# Changing an antibody Fv against the Yersinia ruckeri alkaline proteinase inhibitor

The starting design was an antibody Fv modelled with both chains against the alkaline proteinase inhibitor of Yersinia ruckeri.

Target: SSLVLPKVGDLSGQWQLQLNVSGAKICDIELKNTPITPDLIWHASGDTDCLSQLLGSAPQGWRPTPDGIMLTDETGSAVAFFERAQNGYENTLPDDAGVIVLRRVQE

Starting design: VH: EVQLVESGGGLVQPGGSLKLSCAASGFTFSNKAMNWVRQAPGKGLEWVARIYGKADNYDTYYADSVKDRFTISRDDSKNTAYLQMNNLKTEDTAVYYCARPYFAGKDLYTYWGQGTLVTVSS VL: QTVVTQEPSLTVSPGGTVTLTCGSSTGAVGYEYEANWVQQKPGQAPRGLIGSFTDRASGTPARFSGSLLGGKAALTLSGVQPEDEAEYYCLLDSVRIMVFGGGTKLTVL

Predicted complex (target, then binder):
Amino acid sequence: SSLVLPKVGDLSGQWQLQLNVSGAKICDIELKNTPITPDLIWHASGDTDCLSQLLGSAPQGWRPTPDGIMLTDETGSAVAFFERAQNGYENTLPDDAGVIVLRRVQE
Amino acid sequence: EVQLVESGGGLVQPGGSLKLSCAASGFTFSNKAMNWVRQAPGKGLEWVARIYGKADNYDTYYADSVKDRFTISRDDSKNTAYLQMNNLKTEDTAVYYCARPYFAGKDLYTYWGQGTLVTVSS
Amino acid sequence: QTVVTQEPSLTVSPGGTVTLTCGSSTGAVGYEYEANWVQQKPGQAPRGLIGSFTDRASGTPARFSGSLLGGKAALTLSGVQPEDEAEYYCLLDSVRIMVFGGGTKLTVL
């Protein structure tokens, strides 16, 4: 098959972040279809305390990239990058500290 | 530490073939797209081909200048990418880099090898 | 076919500020073509500097900053050092293709 960059509307919606260990807390995040910077950054919002604890800071923006989904601050600088993987979108932490999984909220 | 080591370059006549290898270490290879980028003597950088990882079904893409002559492939069990070059032309003379010349996210690394020289000459 | 355009050469004094630009023949640069910057010194392999428009790669000095200005990607060097004399390539990366600009030769005088 041939890859295409997903449209912002295809990725927008309700998502969850979780470190891939048993019992880890689930952080809710919404990837919005409302731009911060046209054609570059879209609004993201969610459980600020949970996201800050998990990611080091709470993202305020997002965008699709060729390899996955970037969560950003309001200027577009990376907070966390989630590459396409077999189990959804994944951010592999350094030093075997685990994998954070970004998944769409289902049902 | 991330390392990319290219090999397989050499002198070949027009119409000939070569297969380049790129041995990777220091990162999770199977989920990374890998690229070949070349640089002719005295010229700029030119993207040649890309192969995506397992999650993207190893999809491949090529620059128009090499389409139907070059084939990119990978063997994740060996952490190695390959570039099969057929029907070589003098304009294919270049240093060939195995690279991920871009990055996204907080890992903050790009990956470039040191290159392998391919000379296509009579 | 997409063409990526950079200034062929620029000159800056040590300690000065210079901005390199990167434009696309297909229109304003945005997320569809993710902008990255690569440095190359004579006789050396290329080295990544800036990814995803703004993010410095590990080891990239803070005097390098990336941005999106007027529909073009931009690389700004503030407080330029003699060792910054090099060729700087912009690349625009999409899902299916990658396109390098022609490079900007930066001279530090």

Residues are numbered sequentially along each chain, not by an antibody scheme. The light chain covered the target's N-terminal segment, its D39–L40 loop and its R63–P66 stretch. The heavy chain shared target L3 and reached across D67 and F81 to form salt bridges with E83 and R84.

All structures and shifts in binding described here were computed, not measured. Each mutant was built on and compared with the working design, the best one up to that point.

## Mutant 1

Heavy-chain K106S was combined with light-chain G30W and R96F. The lysine had rested on target V79, the glycine had grazed D39 and L40, and the arginine had touched S2 and hydrogen-bonded to the L3 backbone. The set was predicted to be strongly deleterious. No reliable pose emerged, so crowding by tryptophan and loss of the arginine's bond were only possible explanations.

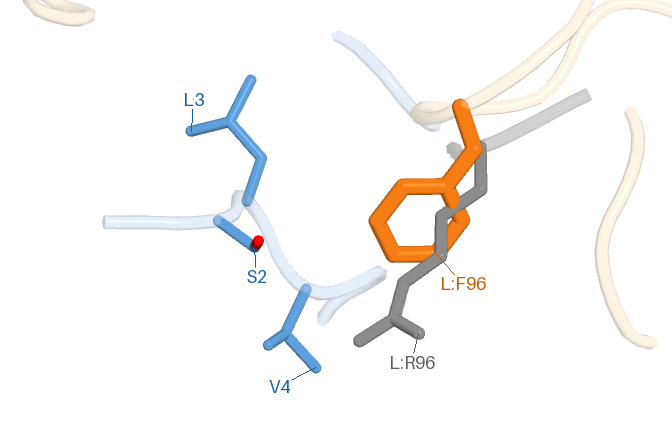
Light-chain R96F near target S2, L3 and V4, with the old side chain gray, the new one orange and target residues blue. Here and below, any dashes link polar atoms that lie close in one sampled model; the description keeps to bonds found in a majority of the models.

## Mutant 2

Heavy-chain Y52W enlarged a ring lying against target L3. With it came light-chain R96N, replacing the arginine bonded to that residue's backbone, and I97Y, at a position without steady contact. The predicted effect was neutral. Tryptophan reached target P66 and D67 as well as L3, while asparagine only skimmed L3, so a gain and a loss may have cancelled.

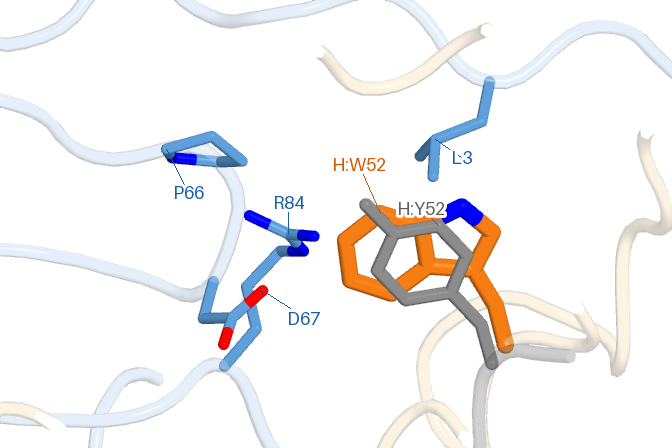
Heavy-chain Y52W with target L3, P66, D67 and R84.

## Mutant 3

The lone change was heavy-chain A104W, where alanine had sat against target F81. It was predicted to be deleterious. Tryptophan kept that contact, added target T65, P66 and M70, and hydrogen-bonded to D67, while heavy-chain N31 lost its bond to target E83. The broader contact did not explain the outcome; perhaps fitting so large a ring strained the loop.

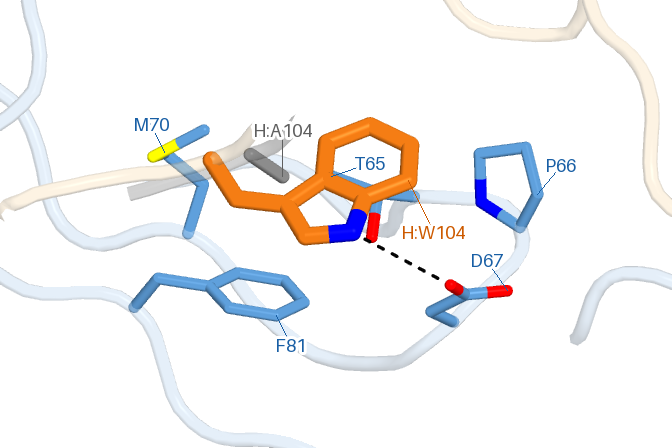
Heavy-chain A104W among target T65, P66, D67, M70 and F81.

## Mutant 4

Heavy-chain Y102M replaced a hydrogen-bond partner of target D67. Light-chain E34D shortened a side chain on target T65 and P66, and light-chain V95I enlarged one on L3, V4, L5 and P66. Together they were predicted to be neutral. Methionine let go of target D67, but aspartate retained P66 and isoleucine kept most of valine's contacts, suggesting that similar chemistry preserved the light chain's fit.

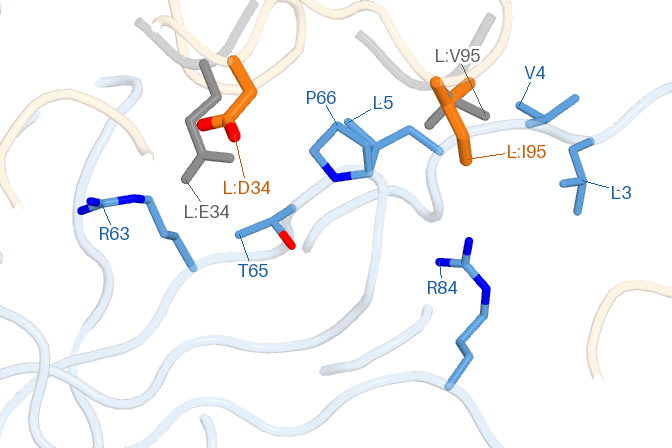
Light-chain V95I and E34D beside target L3, V4, L5, T65 and P66.

## Mutant 5

Heavy-chain D56N altered the salt-bridge partner of target R84. Light-chain S94T and V95T replaced a serine brushing target P66 and the valine on the L3–L5–P66 patch. The prediction was strongly deleterious, and the complex could not be modelled with confidence. Removing a paired charge or putting a hydroxyl against hydrophobic residues could each have been costly.

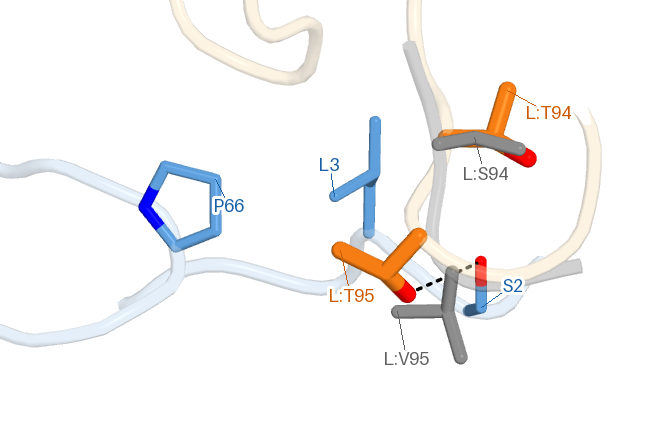
Light-chain V95T and S94T near target S2, L3 and P66, with the old binder laid onto the new pose.

## Mutant 6

Light-chain G30T added a side chain where glycine had scarcely reached target D39 and L40. This change was predicted to be beneficial and entered the working design. Threonine settled against target D39, and light-chain T54 gained a hydrogen bond to the target G76 backbone, although a few contacts elsewhere lapsed. A small branched residue plausibly filled a gap and steadied the loop.

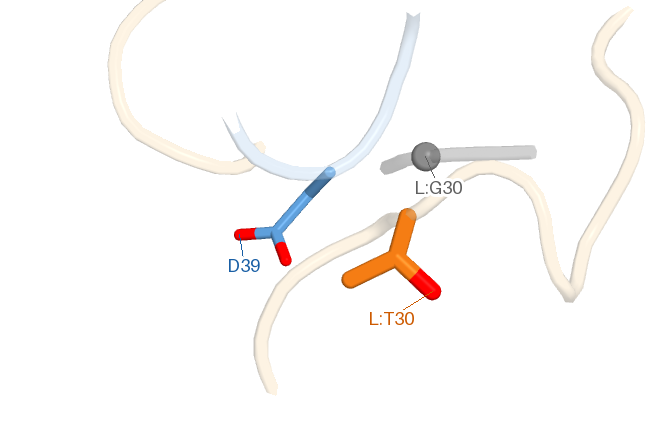
Light-chain G30T beside target D39.

## Mutant 7

Heavy-chain F103Y put a hydroxyl on a ring that had made no lasting target contact. It came out neutral in the prediction and was not kept. Tyrosine now met target F81, but heavy-chain A104 left that residue and heavy-chain R100 lost a salt bridge to target D67. Contacts seemed to have been traded evenly.

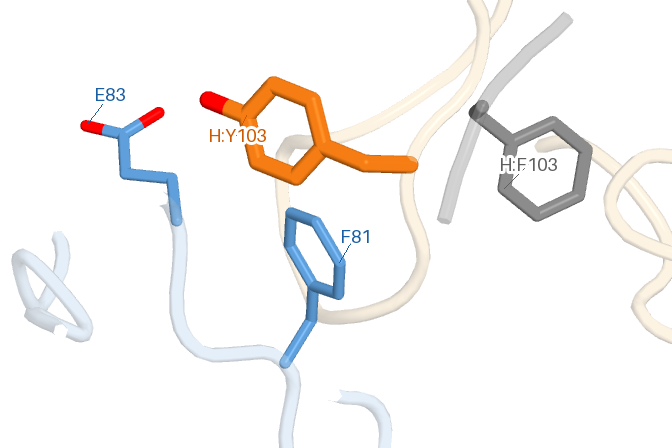
Heavy-chain F103Y with target F81 and E83.

## Mutant 8

Heavy-chain K32N replaced the lysine paired with target E83. Light-chain S52E changed a serine bonded to target R63 and touching M70, while light-chain D55E lengthened an aspartate grazing A78. The combination was predicted to be strongly deleterious. Light-chain E52 formed a salt bridge with target R63 and light-chain E55 bonded to the A78 backbone, but the asparagine hardly reached E83. The broken charge pair, or the cost of burying glutamates, may have outweighed those gains.

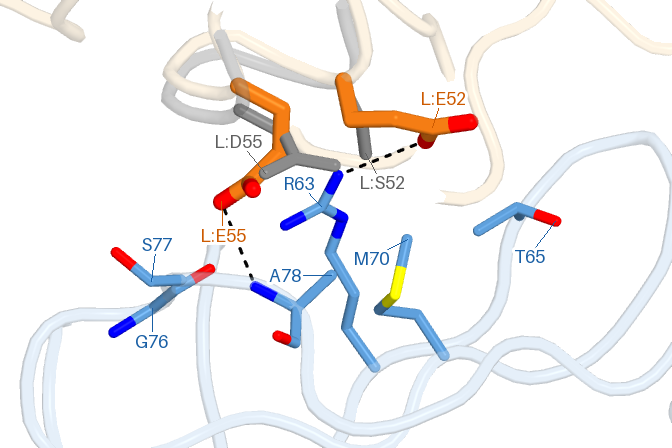
Light-chain S52E and D55E with target R63, M70, S77 and A78.

## Mutant 9

Heavy-chain D56N, at the bridge to target R84, accompanied light-chain Y31L and D93I. The tyrosine had contacted target L5, V8, D39, W42 and P64, and light-chain D93 had touched P66. A deleterious effect was predicted. The bridge disappeared, isoleucine made no steady contact, and leucine lay on target L40, W42 and R63 without the old backbone bond to D39. Leucine probably could not span the aromatic ring's site, though any of these losses could have mattered.

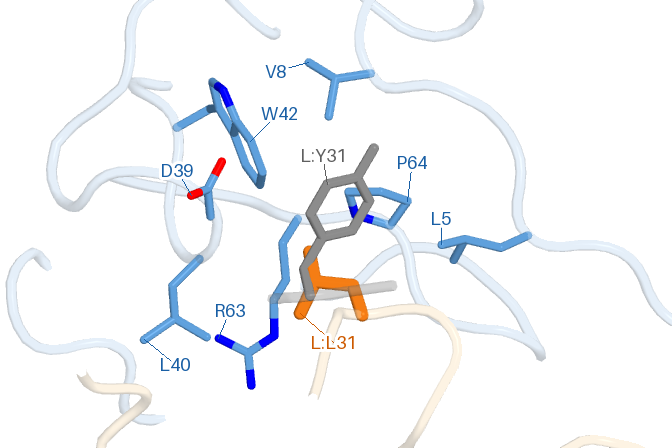
Light-chain Y31L among target L5, V8, D39, L40, W42, R63 and P64.

## Mutant 10

Light-chain T30G, D55N and V95G altered residues that had, respectively, leaned on target D39, brushed A78 and covered L3, L5 and P66. They were predicted to be strongly deleterious. Asparagine bonded to the target A78 backbone, but both glycines kept only faint contact. Undoing the favorable threonine and vacating the hydrophobic patch were the likely costs.

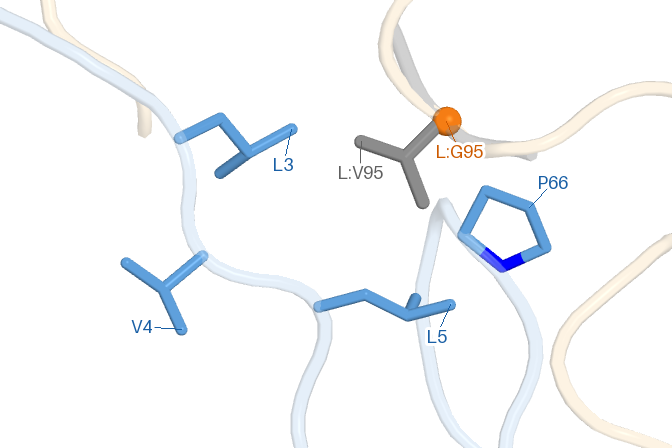
Light-chain V95G with target L3, V4, L5 and P66.

## Mutant 11

Heavy-chain F103Y and T110S, both at positions without steady contact, joined light-chain T54I, where threonine had bonded to the target G76 backbone. The trio was predicted to be beneficial, and all were carried forward. Isoleucine lay against target L40 and G76, tyrosine hydrogen-bonded to E83, and serine stayed off the target. Light-chain E32 and D55 also gained salt bridges to target K7 and R63, respectively. Since F103Y alone had been neutral, the gain presumably needed at least one companion, perhaps isoleucine with its nonpolar contact.

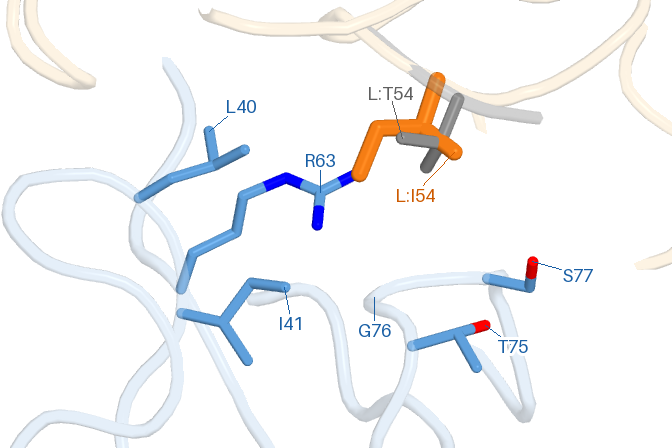
Light-chain T54I near target L40, R63 and G76.

## Mutant 12

Light-chain E32P, D55N and R96K replaced the partners of target K7, R63 and the L3 backbone, in that order. The mutant was predicted to be deleterious. Proline kept a contact with target L5 and asparagine bonded to the G76 and A78 backbones, but both salt bridges vanished, and lysine did not reproduce arginine's hydrogen bond. Those polar losses offered a reasonable explanation.

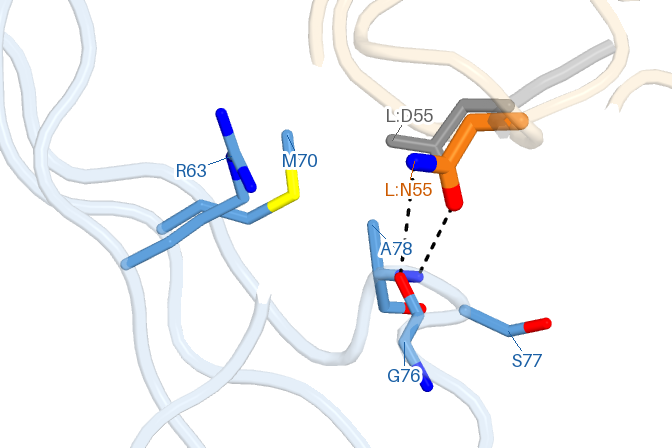
Light-chain D55N with target R63, G76, S77 and A78.

## Mutant 13

Heavy-chain Y52W and light-chain R96N, both at contacts with target L3, returned with heavy-chain L108F, where leucine had lacked a steady partner. The result was predicted to be neutral. Tryptophan again spanned target L3, P66 and D67, and phenylalanine reached M70 and A78. However, light-chain position 96 and heavy-chain Y61 both lost their bonds to the target L3 backbone, possibly offsetting the added surface.

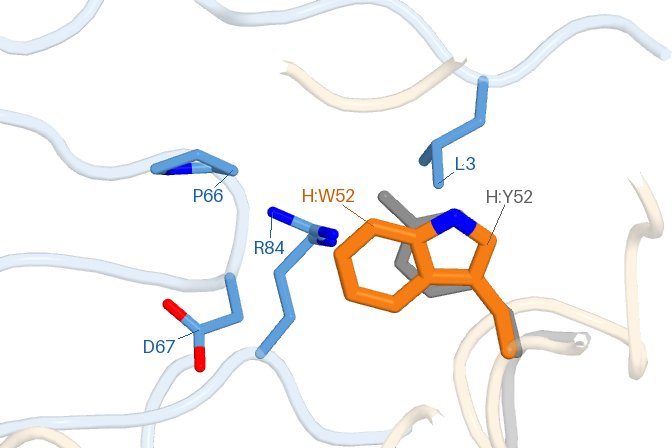
Heavy-chain Y52W beside target L3, P66, D67 and R84.

## Mutant 14

Heavy-chain A33G trimmed an alanine just within reach of target D67, alongside heavy-chain Y52W and light-chain R96N at the L3 contacts. This too was predicted to be neutral. Tryptophan made its wider contact, while glycine and asparagine made none that lasted. The pattern again fitted a useful ring offset by a missing arginine.

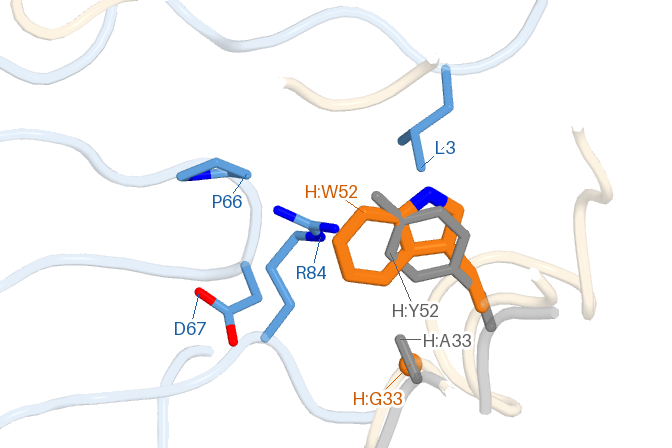
Heavy-chain Y52W and A33G with target L3, P66, D67 and R84.

## Mutant 15

Heavy-chain A104L and light-chain F53Y and D93Y enlarged residues touching target F81, L40 and P66, respectively. They were predicted to be deleterious, though with some doubt. Light-chain Y53 added target R63 and light-chain Y93 bonded to D67, but leucine left F81 and heavy-chain R100 lost its bridge to D67. As in mutant 3, bulk at heavy-chain 104 may have fitted poorly.

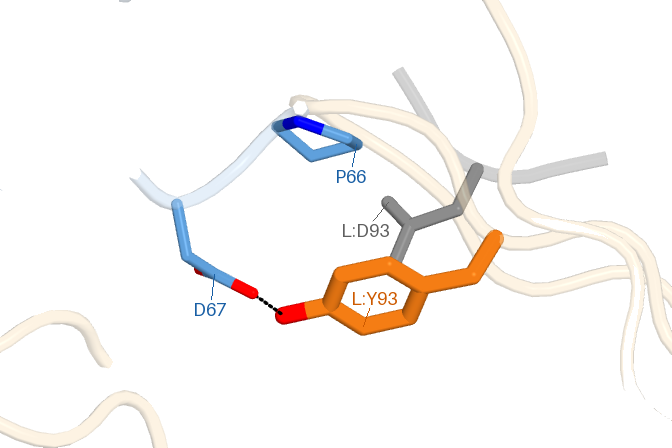
Light-chain D93Y beside target P66 and D67.

## Mutant 16

Heavy-chain N31Y replaced a hydrogen-bond partner of target E83, and heavy-chain D59Q changed a residue skimming the target's N-terminus. Light-chain D55W replaced the aspartate that held target R63 and the A78 backbone. The predicted outcome was strongly deleterious. No trustworthy pose was available to explain it, although exchanging a small paired charge for a bulky ring was one plausible cause.

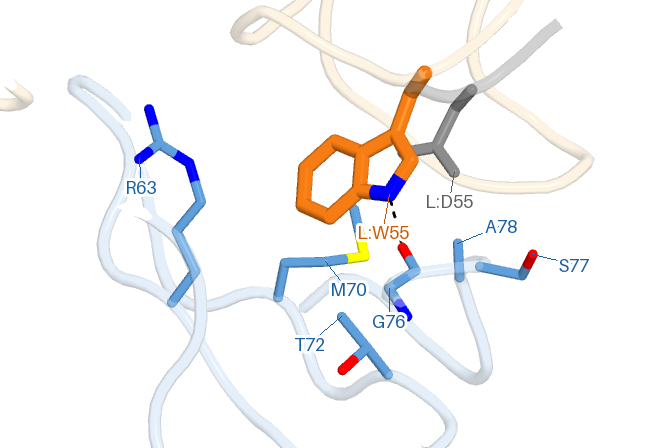
Light-chain D55W near target R63, M70, G76 and A78.

## Mutant 17

Heavy-chain A33G, Y52W and L108F were combined. Alanine had grazed target D67, tyrosine had lain on L3, and leucine had had no steady contact. The set was predicted to be beneficial and passed into the working design. Of the new residues, only tryptophan consistently met the target, at L3, P66 and D67. Heavy-chain G105 gained a backbone-to-backbone bond with target F81 as heavy-chain A104 lost its contact there. Comparison with mutants 13 and 14 suggested that keeping light-chain R96 let a benefit emerge, although the three changes might instead have needed one another.

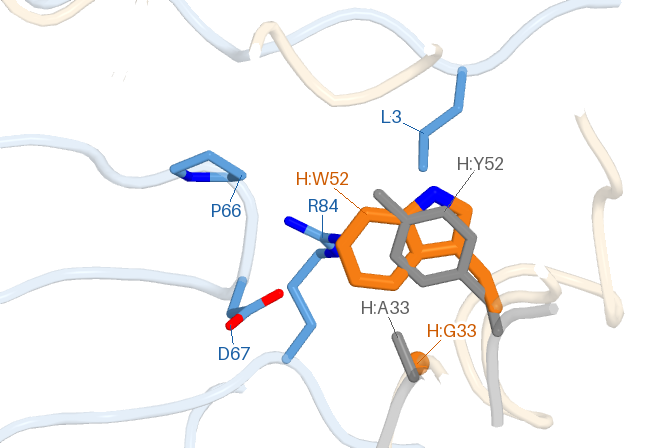
Heavy-chain Y52W and A33G near target L3, P66, D67 and R84.

## Mutant 18

Light-chain F53Y, I54T and V95G changed the residues on target L40, G76 and the L3–L5–P66 patch, respectively. A strongly deleterious effect was predicted. Tyrosine retained target L40 and threonine bonded to R63 and the G76 backbone, but glycine left the patch almost untouched. Heavy-chain Y61 and G105 also lost bonds to the target backbone. The resemblance to mutant 10 pointed toward the missing valine without isolating it.

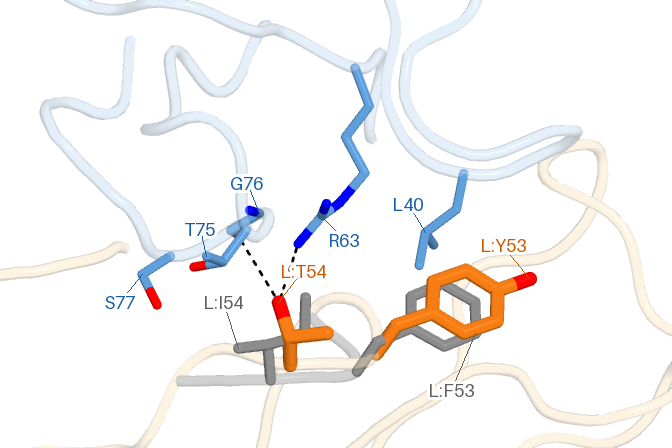
Light-chain I54T and F53Y with target L40, R63 and G76.

## Mutant 19

Light-chain E34H, I54W and R96Q replaced residues contacting target P66, G76 and the S2–L3 segment, respectively. These changes were predicted to be deleterious. Histidine bonded to target D67, tryptophan covered L40, G76 and S77, and glutamine preserved the L3 backbone bond. The cost may have arisen farther away, where heavy-chain K32 lost its bridge to target E83, heavy-chain W52 left P66, and heavy-chain G105 lost its bond to F81.

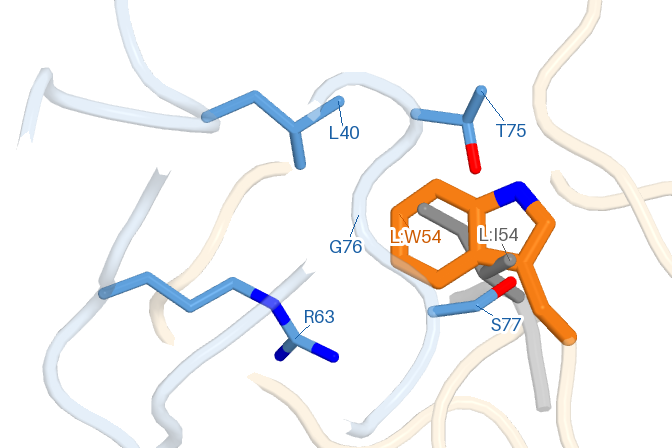
Light-chain I54W among target L40, R63, G76 and S77.

## The final design and what the target favored

The best design overall was mutant 17: VH: EVQLVESGGGLVQPGGSLKLSCAASGFTFSNKGMNWVRQAPGKGLEWVARIWGKADNYDTYYADSVKDRFTISRDDSKNTAYLQMNNLKTEDTAVYYCARPYYAGKDFYSYWGQGTLVTVSS VL: QTVVTQEPSLTVSPGGTVTLTCGSSTGAVTYEYEANWVQQKPGQAPRGLIGSFIDRASGTPARFSGSLLGGKAALTLSGVQPEDEAEYYCLLDSVRIMVFGGGTKLTVL

It carried light-chain G30T and T54I with heavy-chain A33G, Y52W, F103Y, L108F and T110S. Together these were predicted to be strongly beneficial relative to the start, and the interface was modelled with confidence.

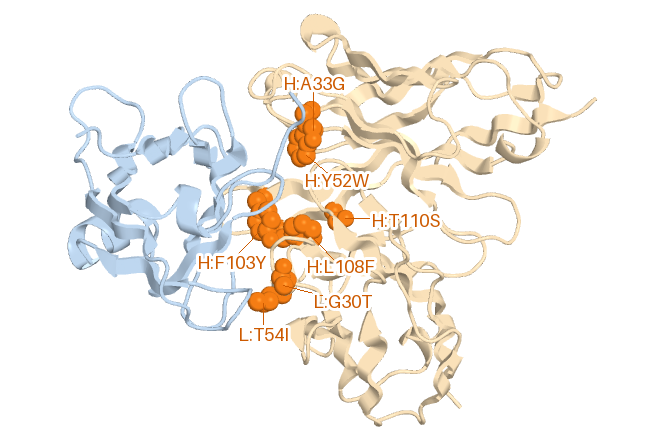
The whole final complex, with the target pale blue, the binder pale orange and side chains that differ from the start as orange spheres.

Because most changes came in groups, preferences at single positions remained largely inferences. The predictions favored hydrophobic cover over target L3, L5 and P66, supplied by valine or isoleucine at light-chain 95 and an aromatic ring at heavy-chain 52, where tryptophan reached farthest. Around target D39, L40 and W42, they favored a small threonine at light-chain 30, tyrosine at light-chain 31 and a medium-sized nonpolar residue such as isoleucine at light-chain 54.

They also favored matched charges: heavy-chain K32 with target E83, heavy-chain D56 with target R84, heavy-chain R100 with target D67 and E83, and light-chain E32 with target K7. Exposed target backbone offered further anchors, at L3 for light-chain R96 and heavy-chain Y61, at A78 for light-chain D55, and at F81 for heavy-chain G105.

The predictions disfavored mutants with glycine or threonine at light-chain 95, tryptophan at light-chain 30 or 55, bulk at heavy-chain 104, or no charge at heavy-chain 32 or 56. Extra contact alone was a poor guide, and the favored designs added it while keeping the hydrophobic patch covered and the main polar anchors in place.